Researcher: The target is a PAAR repeat-containing protein from Burkholderiaceae: MATMLAIKGNRTTTGGQVLEGDENFSDENGALAKDGGLASCGRCGHPGPMLGTAQGWGLTGATAAVKDNDIVACQCPRGVNRVIARSEYYDG

The starting design is a 66-residue minibinder: SPLEEMENFLKFLEGVLKLHPDDKDVRGAIRLTRNFIKKGLATKESVEEFFKSQKIMIERIMKLVQ

Co-folded model of the target and the binder:
Amino acid sequence: MATMLAIKGNRTTTGGQVLEGDENFSDENGALAKDGGLASCGRCGHPGPMLGTAQGWGLTGATAAVKDNDIVACQCPRGVNRVIARSEYYDG
Amino acid sequence: SPLEEMENFLKFLEGVLKLHPDDKDVRGAIRLTRNFIKKGLATKESVEEFFKSQKIMIERIMKLVQ
Repeated sequence: MATMLAIKGNRTTTGGQVLEGDENFSDENGALAKDGGLASCGRCGHPGPMLGTAQGWGLTGATAAVKDNDIVACQCPRGVNRVIARSEYYDG
Repeated sequence: SPLEEMENFLKFLEGVLKLHPDDKDVRGAIRLTRNFIKKGLATKESVEEFFKSQKIMIERIMKLVQ
């Protein structure tokens, strides 16, 4: 089953937002979010890195892309803040 | 040239899409490759990195035409 990939500007489950994407892997709709890229958190207020798990898509520096429901490692307990992907890109 | 390499890859992907019009990897690859060309990003180094970074996606697409 294919899983949607996140782009810069996508929201998170706590009301945060994907703040960084890879501009080398983008289109007019947005830049693909990358493992280690920042997303904000609407609960704790502290941005953290996304833990990207996409295996089919490498970005600049062979960095993994971010799948729907991947974790944002902000200051909340692990798993509270997750990416909500909304794009035309899928892994798988 | 680097640009010609990317244009040839796009042509290949468009051919695969005709055979597999609903394949999401092919559709995503076409979108990203077109934008890479449009942005004028094709240098020797950036093209080498593109193909290295997309190794798994390219392998998946190559299986569609085997």

Where do they meet?

Modeller: Binder helices 2 and 3 lie across several target loops. Helix 2 covers the target's Phe25, Leu32, Trp57 and Tyr89, while helix 3 follows its backbone from Gln55 to Gly61. All structures and binding effects here come from prediction, not laboratory measurement.

Researcher: What happens with Asp25Glu, Ala29Phe, Leu32Phe and Met57Lys in the binder?

Modeller: Predicted binding is improved, making this the baseline. Phe29 rests on target Trp57, which alanine only grazed. Phe32 keeps leucine's contacts with target Phe25, Leu32 and Trp57, trading Ser26 and Tyr89 for Leu59. Glu25 gains a hydrogen bond to the target's Gly92 backbone, and Lys57, like methionine, bonds to target Gly56. Fuller coverage of the aromatic patch plausibly helps, but the swaps share the credit.

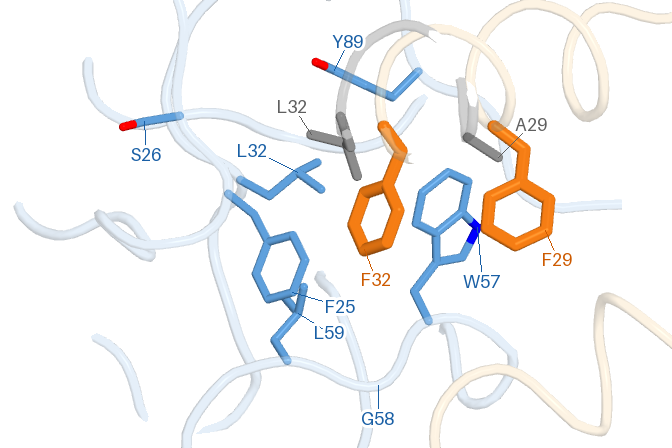
Binder Leu32Phe and Ala29Phe near target Phe25, Leu32 and Trp57, with old side chains gray, new ones orange and target residues blue. The close-ups each come from a single predicted structure, whose polar contacts are dashed; the text counts only contacts that most of the models share.

Researcher: What about Glu25Asp, Phe32Leu, Ser53Ala and Arg60Lys?

Modeller: Predicted binding is essentially unchanged, so the baseline stays. Asp25 loses the bond to target Gly92, and Lys60 lacks arginine's contact there. The binder shifts, with Ala53 against target Phe25 and Leu59, its Leu32 reaching target Tyr89, and its Arg31 forming salt bridges to target Asp27 and Glu28. Gains may offset losses.

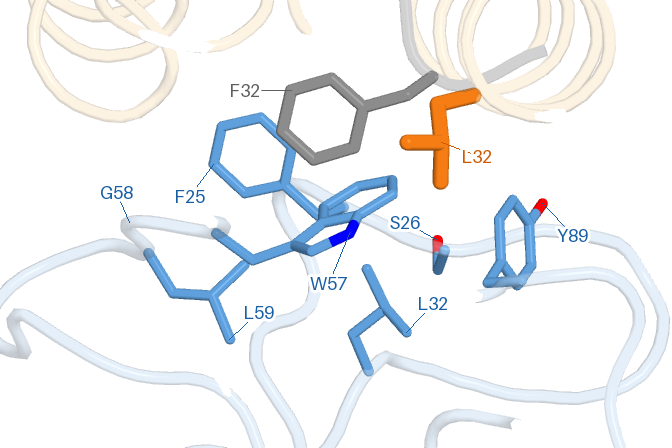
Binder Phe32Leu beside target Phe25, Trp57, Leu59 and Tyr89.

Researcher: And Arg31Lys alone?

Modeller: That leaves predicted binding about the same, and it is not kept. On helix 2, arginine lies against target Asn29 and Tyr89, whereas lysine pairs with target Glu88. The new salt bridge seems worth no more than the packing it replaces.

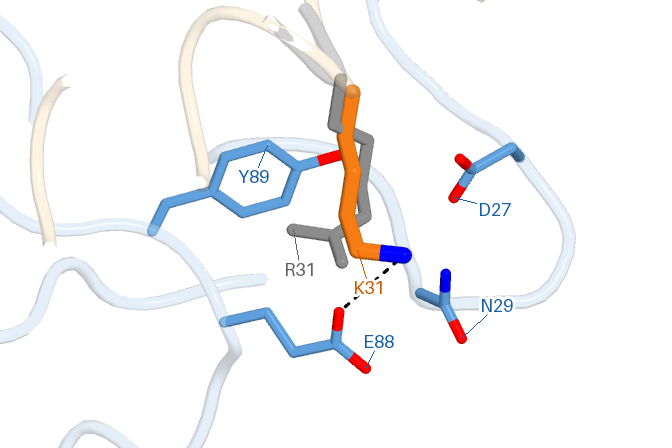
Binder Arg31Lys with target Asn29, Glu88 and Tyr89.

Researcher: What does Glu25Asp do by itself?

Modeller: Predicted binding is sharply reduced. Glutamate lies against target Asp91, despite their like charges, and bonds to the target's Gly92 backbone. With aspartate, the binder has no reliable placement. Shorter reach may matter, though only in some settings, since this swap was tolerated alongside others earlier.

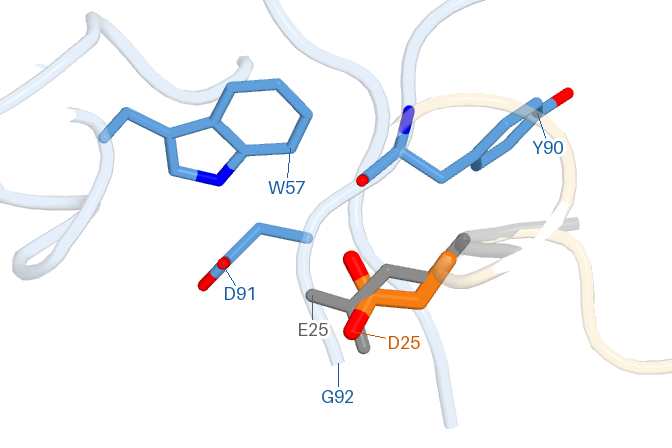
Binder Glu25Asp near target Tyr90, Asp91 and Gly92.

Researcher: How about Glu25His with Phe36Leu?

Modeller: The pair greatly reduces predicted binding. It replaces both the glutamate that bonds to target Gly92 and a helix 2 ring that rests on target Phe25. Either loss could matter, and the resulting complex is too uncertain to show new contacts.

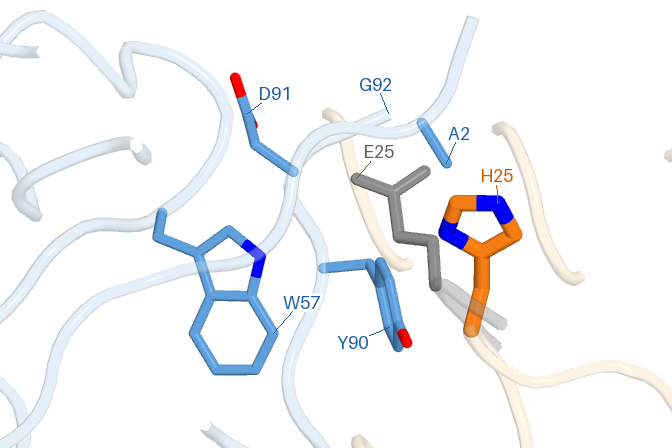
Binder Glu25His beside target Trp57, Asp91 and Gly92.

Researcher: What comes of Phe32Leu, Lys57Met and Lys63Arg?

Modeller: Predicted binding is reduced, and the binder's position becomes unclear. In the baseline, Phe32 sits in the target's hydrophobic patch and Lys57 meets target Gly56 and Trp57. Lys63 has no lasting target contact, so the first two swaps are likelier causes.

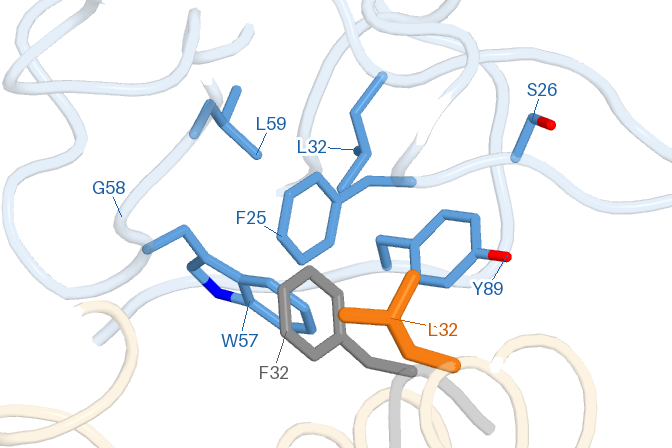
Binder Phe32Leu among target Phe25, Leu32, Trp57 and Leu59.

Researcher: And Phe32Tyr, Phe36Leu, Leu41Met and Lys57Tyr?

Modeller: Here predicted binding is greatly reduced, with no dependable arrangement. Tyr32 would bring a hydroxyl into a hydrophobic patch, Leu36 removes a ring from target Phe25, and Tyr57 adds bulk by target Gly56. The original Leu41, in a binder loop, only brushes target Asn24. These effects cannot be separated.

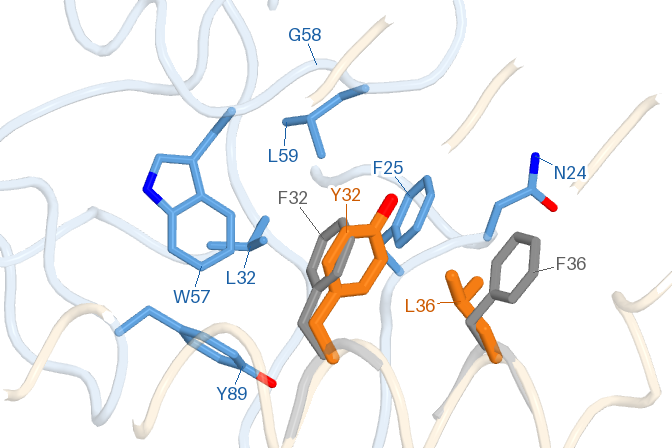
Binder Phe32Tyr and Phe36Leu, overlaid on the baseline's pose, near target Phe25 and Trp57.

Researcher: What if Glu25Asp comes with Lys57Met?

Modeller: Predicted binding is again much reduced. The original residues bond to the target backbone at Gly92 and Gly56, while their replacements cannot be placed reliably. Glu25Asp alone already causes a large drop, so this says little about methionine.

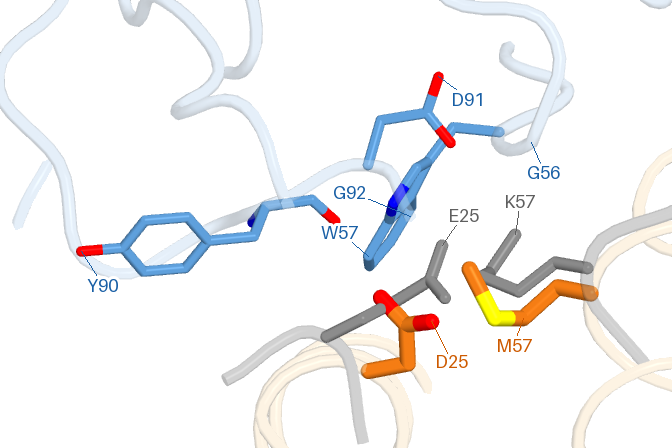
Binder Glu25Asp and Lys57Met with target Gly56, Trp57 and Gly92.

Researcher: How does Ser53Arg on helix 3 fare?

Modeller: It reduces predicted binding. Both residues lie against target Gly58, so the longer side chain finds no new partner. Elsewhere, binder Arg31 and Asn35 gain contacts with target Asp27, but Lys57 loses its bond to target Gly56, which may cost more.

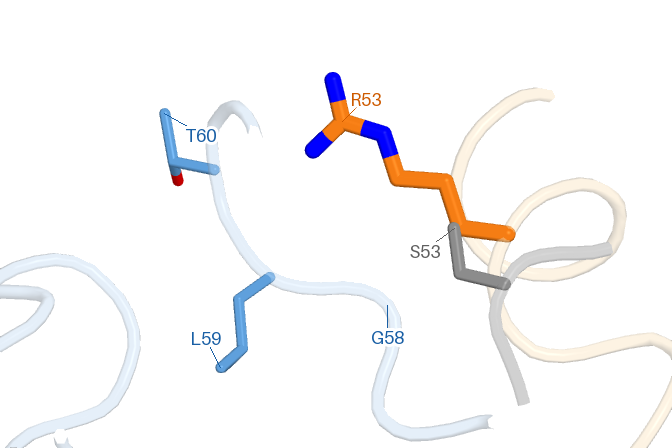
Binder Ser53Arg beside target Gly58, Leu59 and Thr60.

Researcher: What about Val26Leu on helix 2?

Modeller: Predicted binding is improved, and Leu26 joins the baseline. Neither residue holds a steady contact with the target, and binder Arg31 loosens from target Asn29 and Tyr89, so the contacts do not explain the gain. Leucine generally favors helices more than valine does, which might steady the binder.

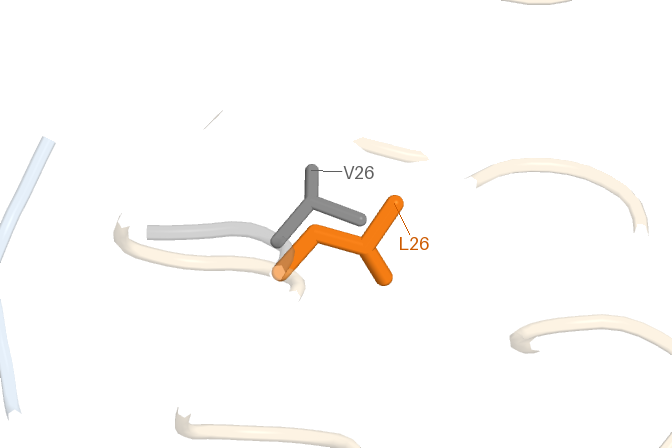
Binder Val26Leu, with no target residue near enough to draw.

Researcher: And Glu25Val, Arg31Ser and Lys57Asn?

Modeller: Together they improve predicted binding, and all are carried forward. Val25 gives up the bond to target Gly92 but still touches Tyr90 and Asp91, perhaps benefiting from having no negative charge beside that aspartate. Ser31, like the arginine, only skims the target. Asn57 preserves the hydrogen bond to the target's Gly56 backbone.

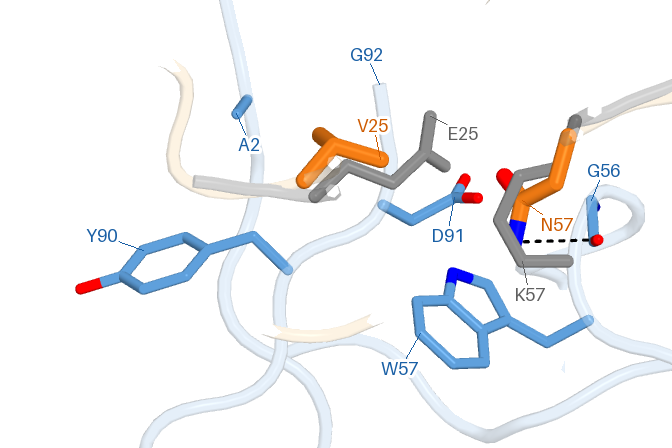
Binder Glu25Val and Lys57Asn near target Gly56, Tyr90 and Asp91.

Researcher: What follows from Ser53Asn, Gln54Leu and Asn57Tyr?

Modeller: A large reduction in predicted binding. All three original residues hydrogen-bond to the target backbone, at Gly58 or Gly56, and the new design has no trustworthy placement. Leucine's side chain cannot form such bonds, and tyrosine may be too bulky for this close approach.

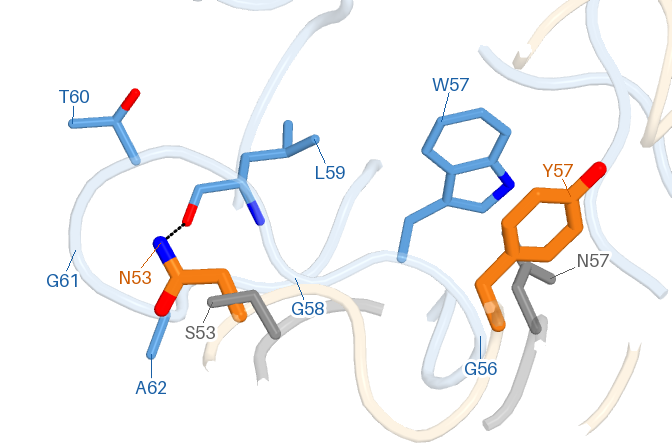
Binder Ser53Asn and Asn57Tyr along target Gly56, Trp57 and Gly58.

Researcher: What does Val25Glu do on its own?

Modeller: Predicted binding is strongly reduced. Valine rests against target Tyr90 and Asp91, whereas glutamate leaves the complex uncertain. Repulsion from Asp91 is plausible, yet earlier baselines carried glutamate here. Its effect apparently depends on binder positions 31 and 57, which have since changed.

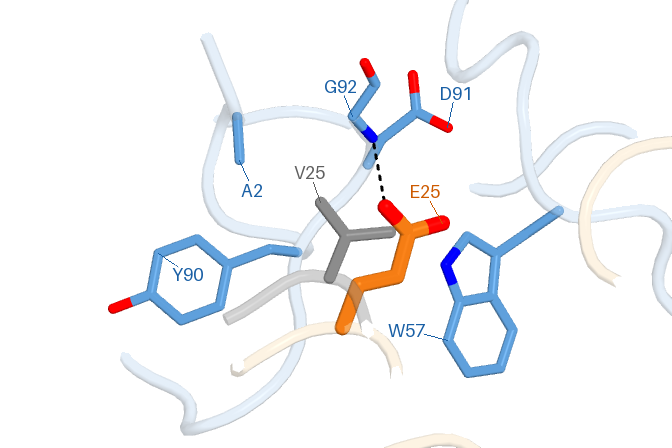
Binder Val25Glu beside target Tyr90, Asp91 and Gly92.

Researcher: How about Lys24Ile, Asn35Val and Ser53Phe?

Modeller: They reduce predicted binding substantially. Ile24 keeps the contact with target Tyr90 and adds Ala2. Val35 still touches target Phe25 but loses asparagine's bond to its backbone, and Phe53 leaves target Gly58 for Thr63. Trading polar contacts for greasy ones may be costly, though no swap is isolated.

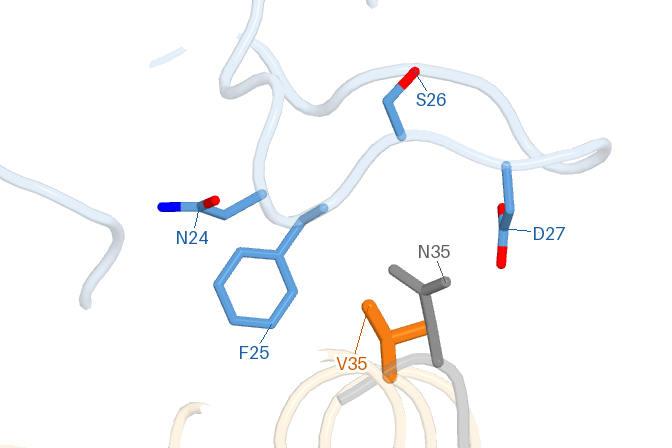
Binder Asn35Val near target Phe25, Ser26 and Asp27.

Researcher: And Leu19Lys, Val25Asp, Phe32Leu and Asn57Met?

Modeller: Predicted binding is heavily reduced. Position 19 stays off the interface. Asp25 bonds to target Gly92 but puts negative charge by Asp91. Binder Leu32 misses target Leu59, Met57 lacks the bond to target Gly56, and binder Asn35 and Phe36 lose their packing against target Phe25. Any of these could contribute.

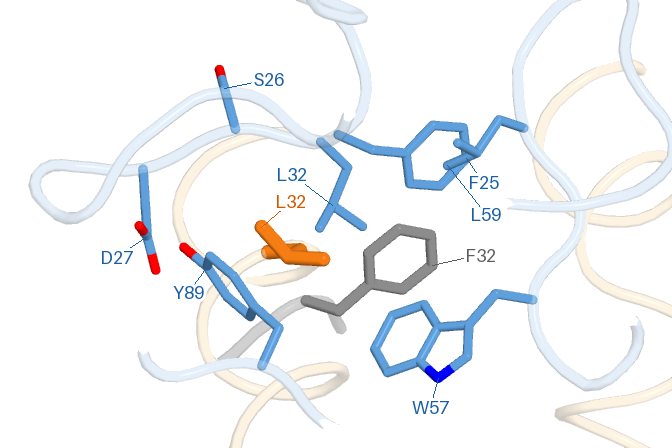
Binder Phe32Leu with target Phe25, Asp27, Trp57 and Leu59.

Researcher: What about Phe29Met, Ser31Arg, Phe32Leu and Asn57Met?

Modeller: This design also has greatly reduced predicted binding. Met29 still meets target Trp57, and Arg31 gains salt bridges to target Asp27 and Glu28. However, position 32 loses target Leu59, position 57 loses its bond to target Gly56, and Val25 leaves target Tyr90 and Asp91. The charge pairs apparently cannot compensate.

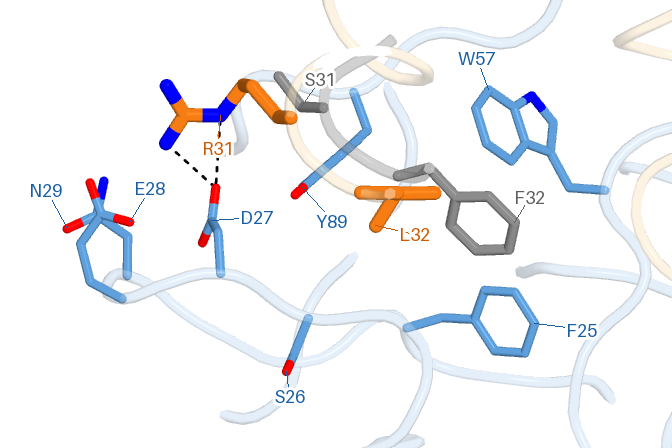
Binder Phe32Leu and Ser31Arg near target Phe25, Asp27 and Glu28.

Researcher: What happens with Ser53Asn and Gln54Asn?

Modeller: Predicted binding is improved, and both swaps are kept. Asn53 exchanges serine's contacts with target Gly58 for packing against Thr63, while the shorter Asn54 retains glutamine's bond to the Gly58 backbone. Binder Phe32 now also reaches that glycine, and Asn35 bonds to target Asp27. Ser53Asn fared badly alongside Leu54 and Tyr57, which suggests those partners were the problem.

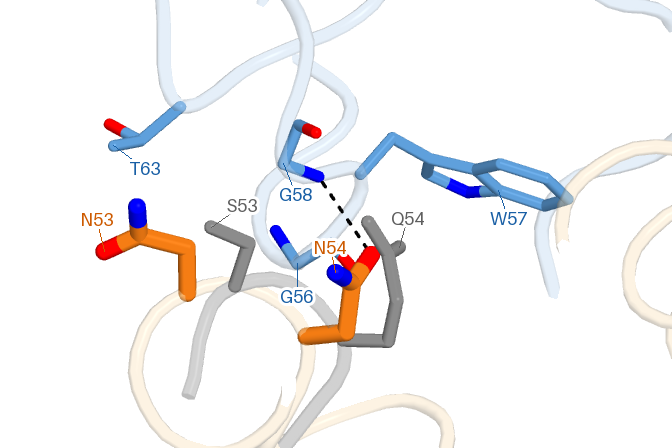
Binder Ser53Asn and Gln54Asn beside target Gly58 and Thr63.

Researcher: Which design is best overall?

Modeller: That one, with predicted binding greatly improved over the start: SPLEEMENFLKFLEGVLKLHPDDKVLRGFISFTRNFIKKGLATKESVEEFFKNNKINIERIMKLVQ

It carries Asp25Val, Val26Leu, Ala29Phe, Arg31Ser, Leu32Phe, Ser53Asn, Gln54Asn and Met57Asn.

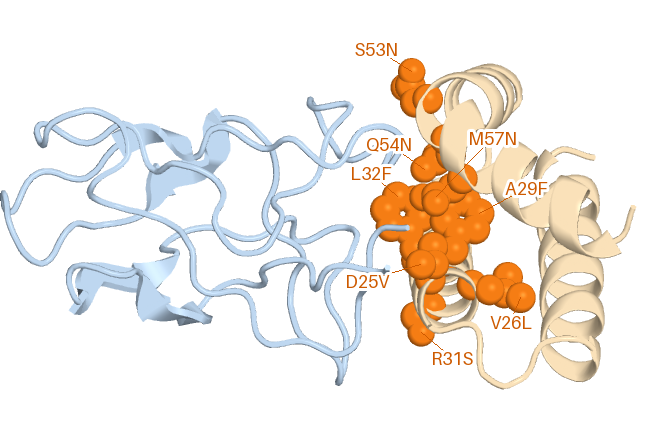
The final complex, with the target pale blue, the binder pale orange and side chains that differ from the start as orange spheres.

Researcher: So what does this target want from a binder?

Modeller: The predictions favor an aromatic face on helix 2, with Phe29 on target Trp57, Phe36 on target Phe25, and Phe32 touching both. Around it, they favor compact polar side chains: Asn54 and Asn57 for the target backbone at Gly58 and Gly56, and Asn35 for target Asp27. In the final setting, uncharged Val25 suits target Tyr90 and Asp91, Asn53 fits by target Thr63, and Leu26 helps without steady contact.

They disfavor an acid at binder position 25 in that setting, bulky residues at 53, and combinations that replace Phe32 while giving up hydrogen bonding at 57. Salt bridges from position 31 bring no evident advantage. Most of these preferences come from grouped swaps, so they are best supported in combination.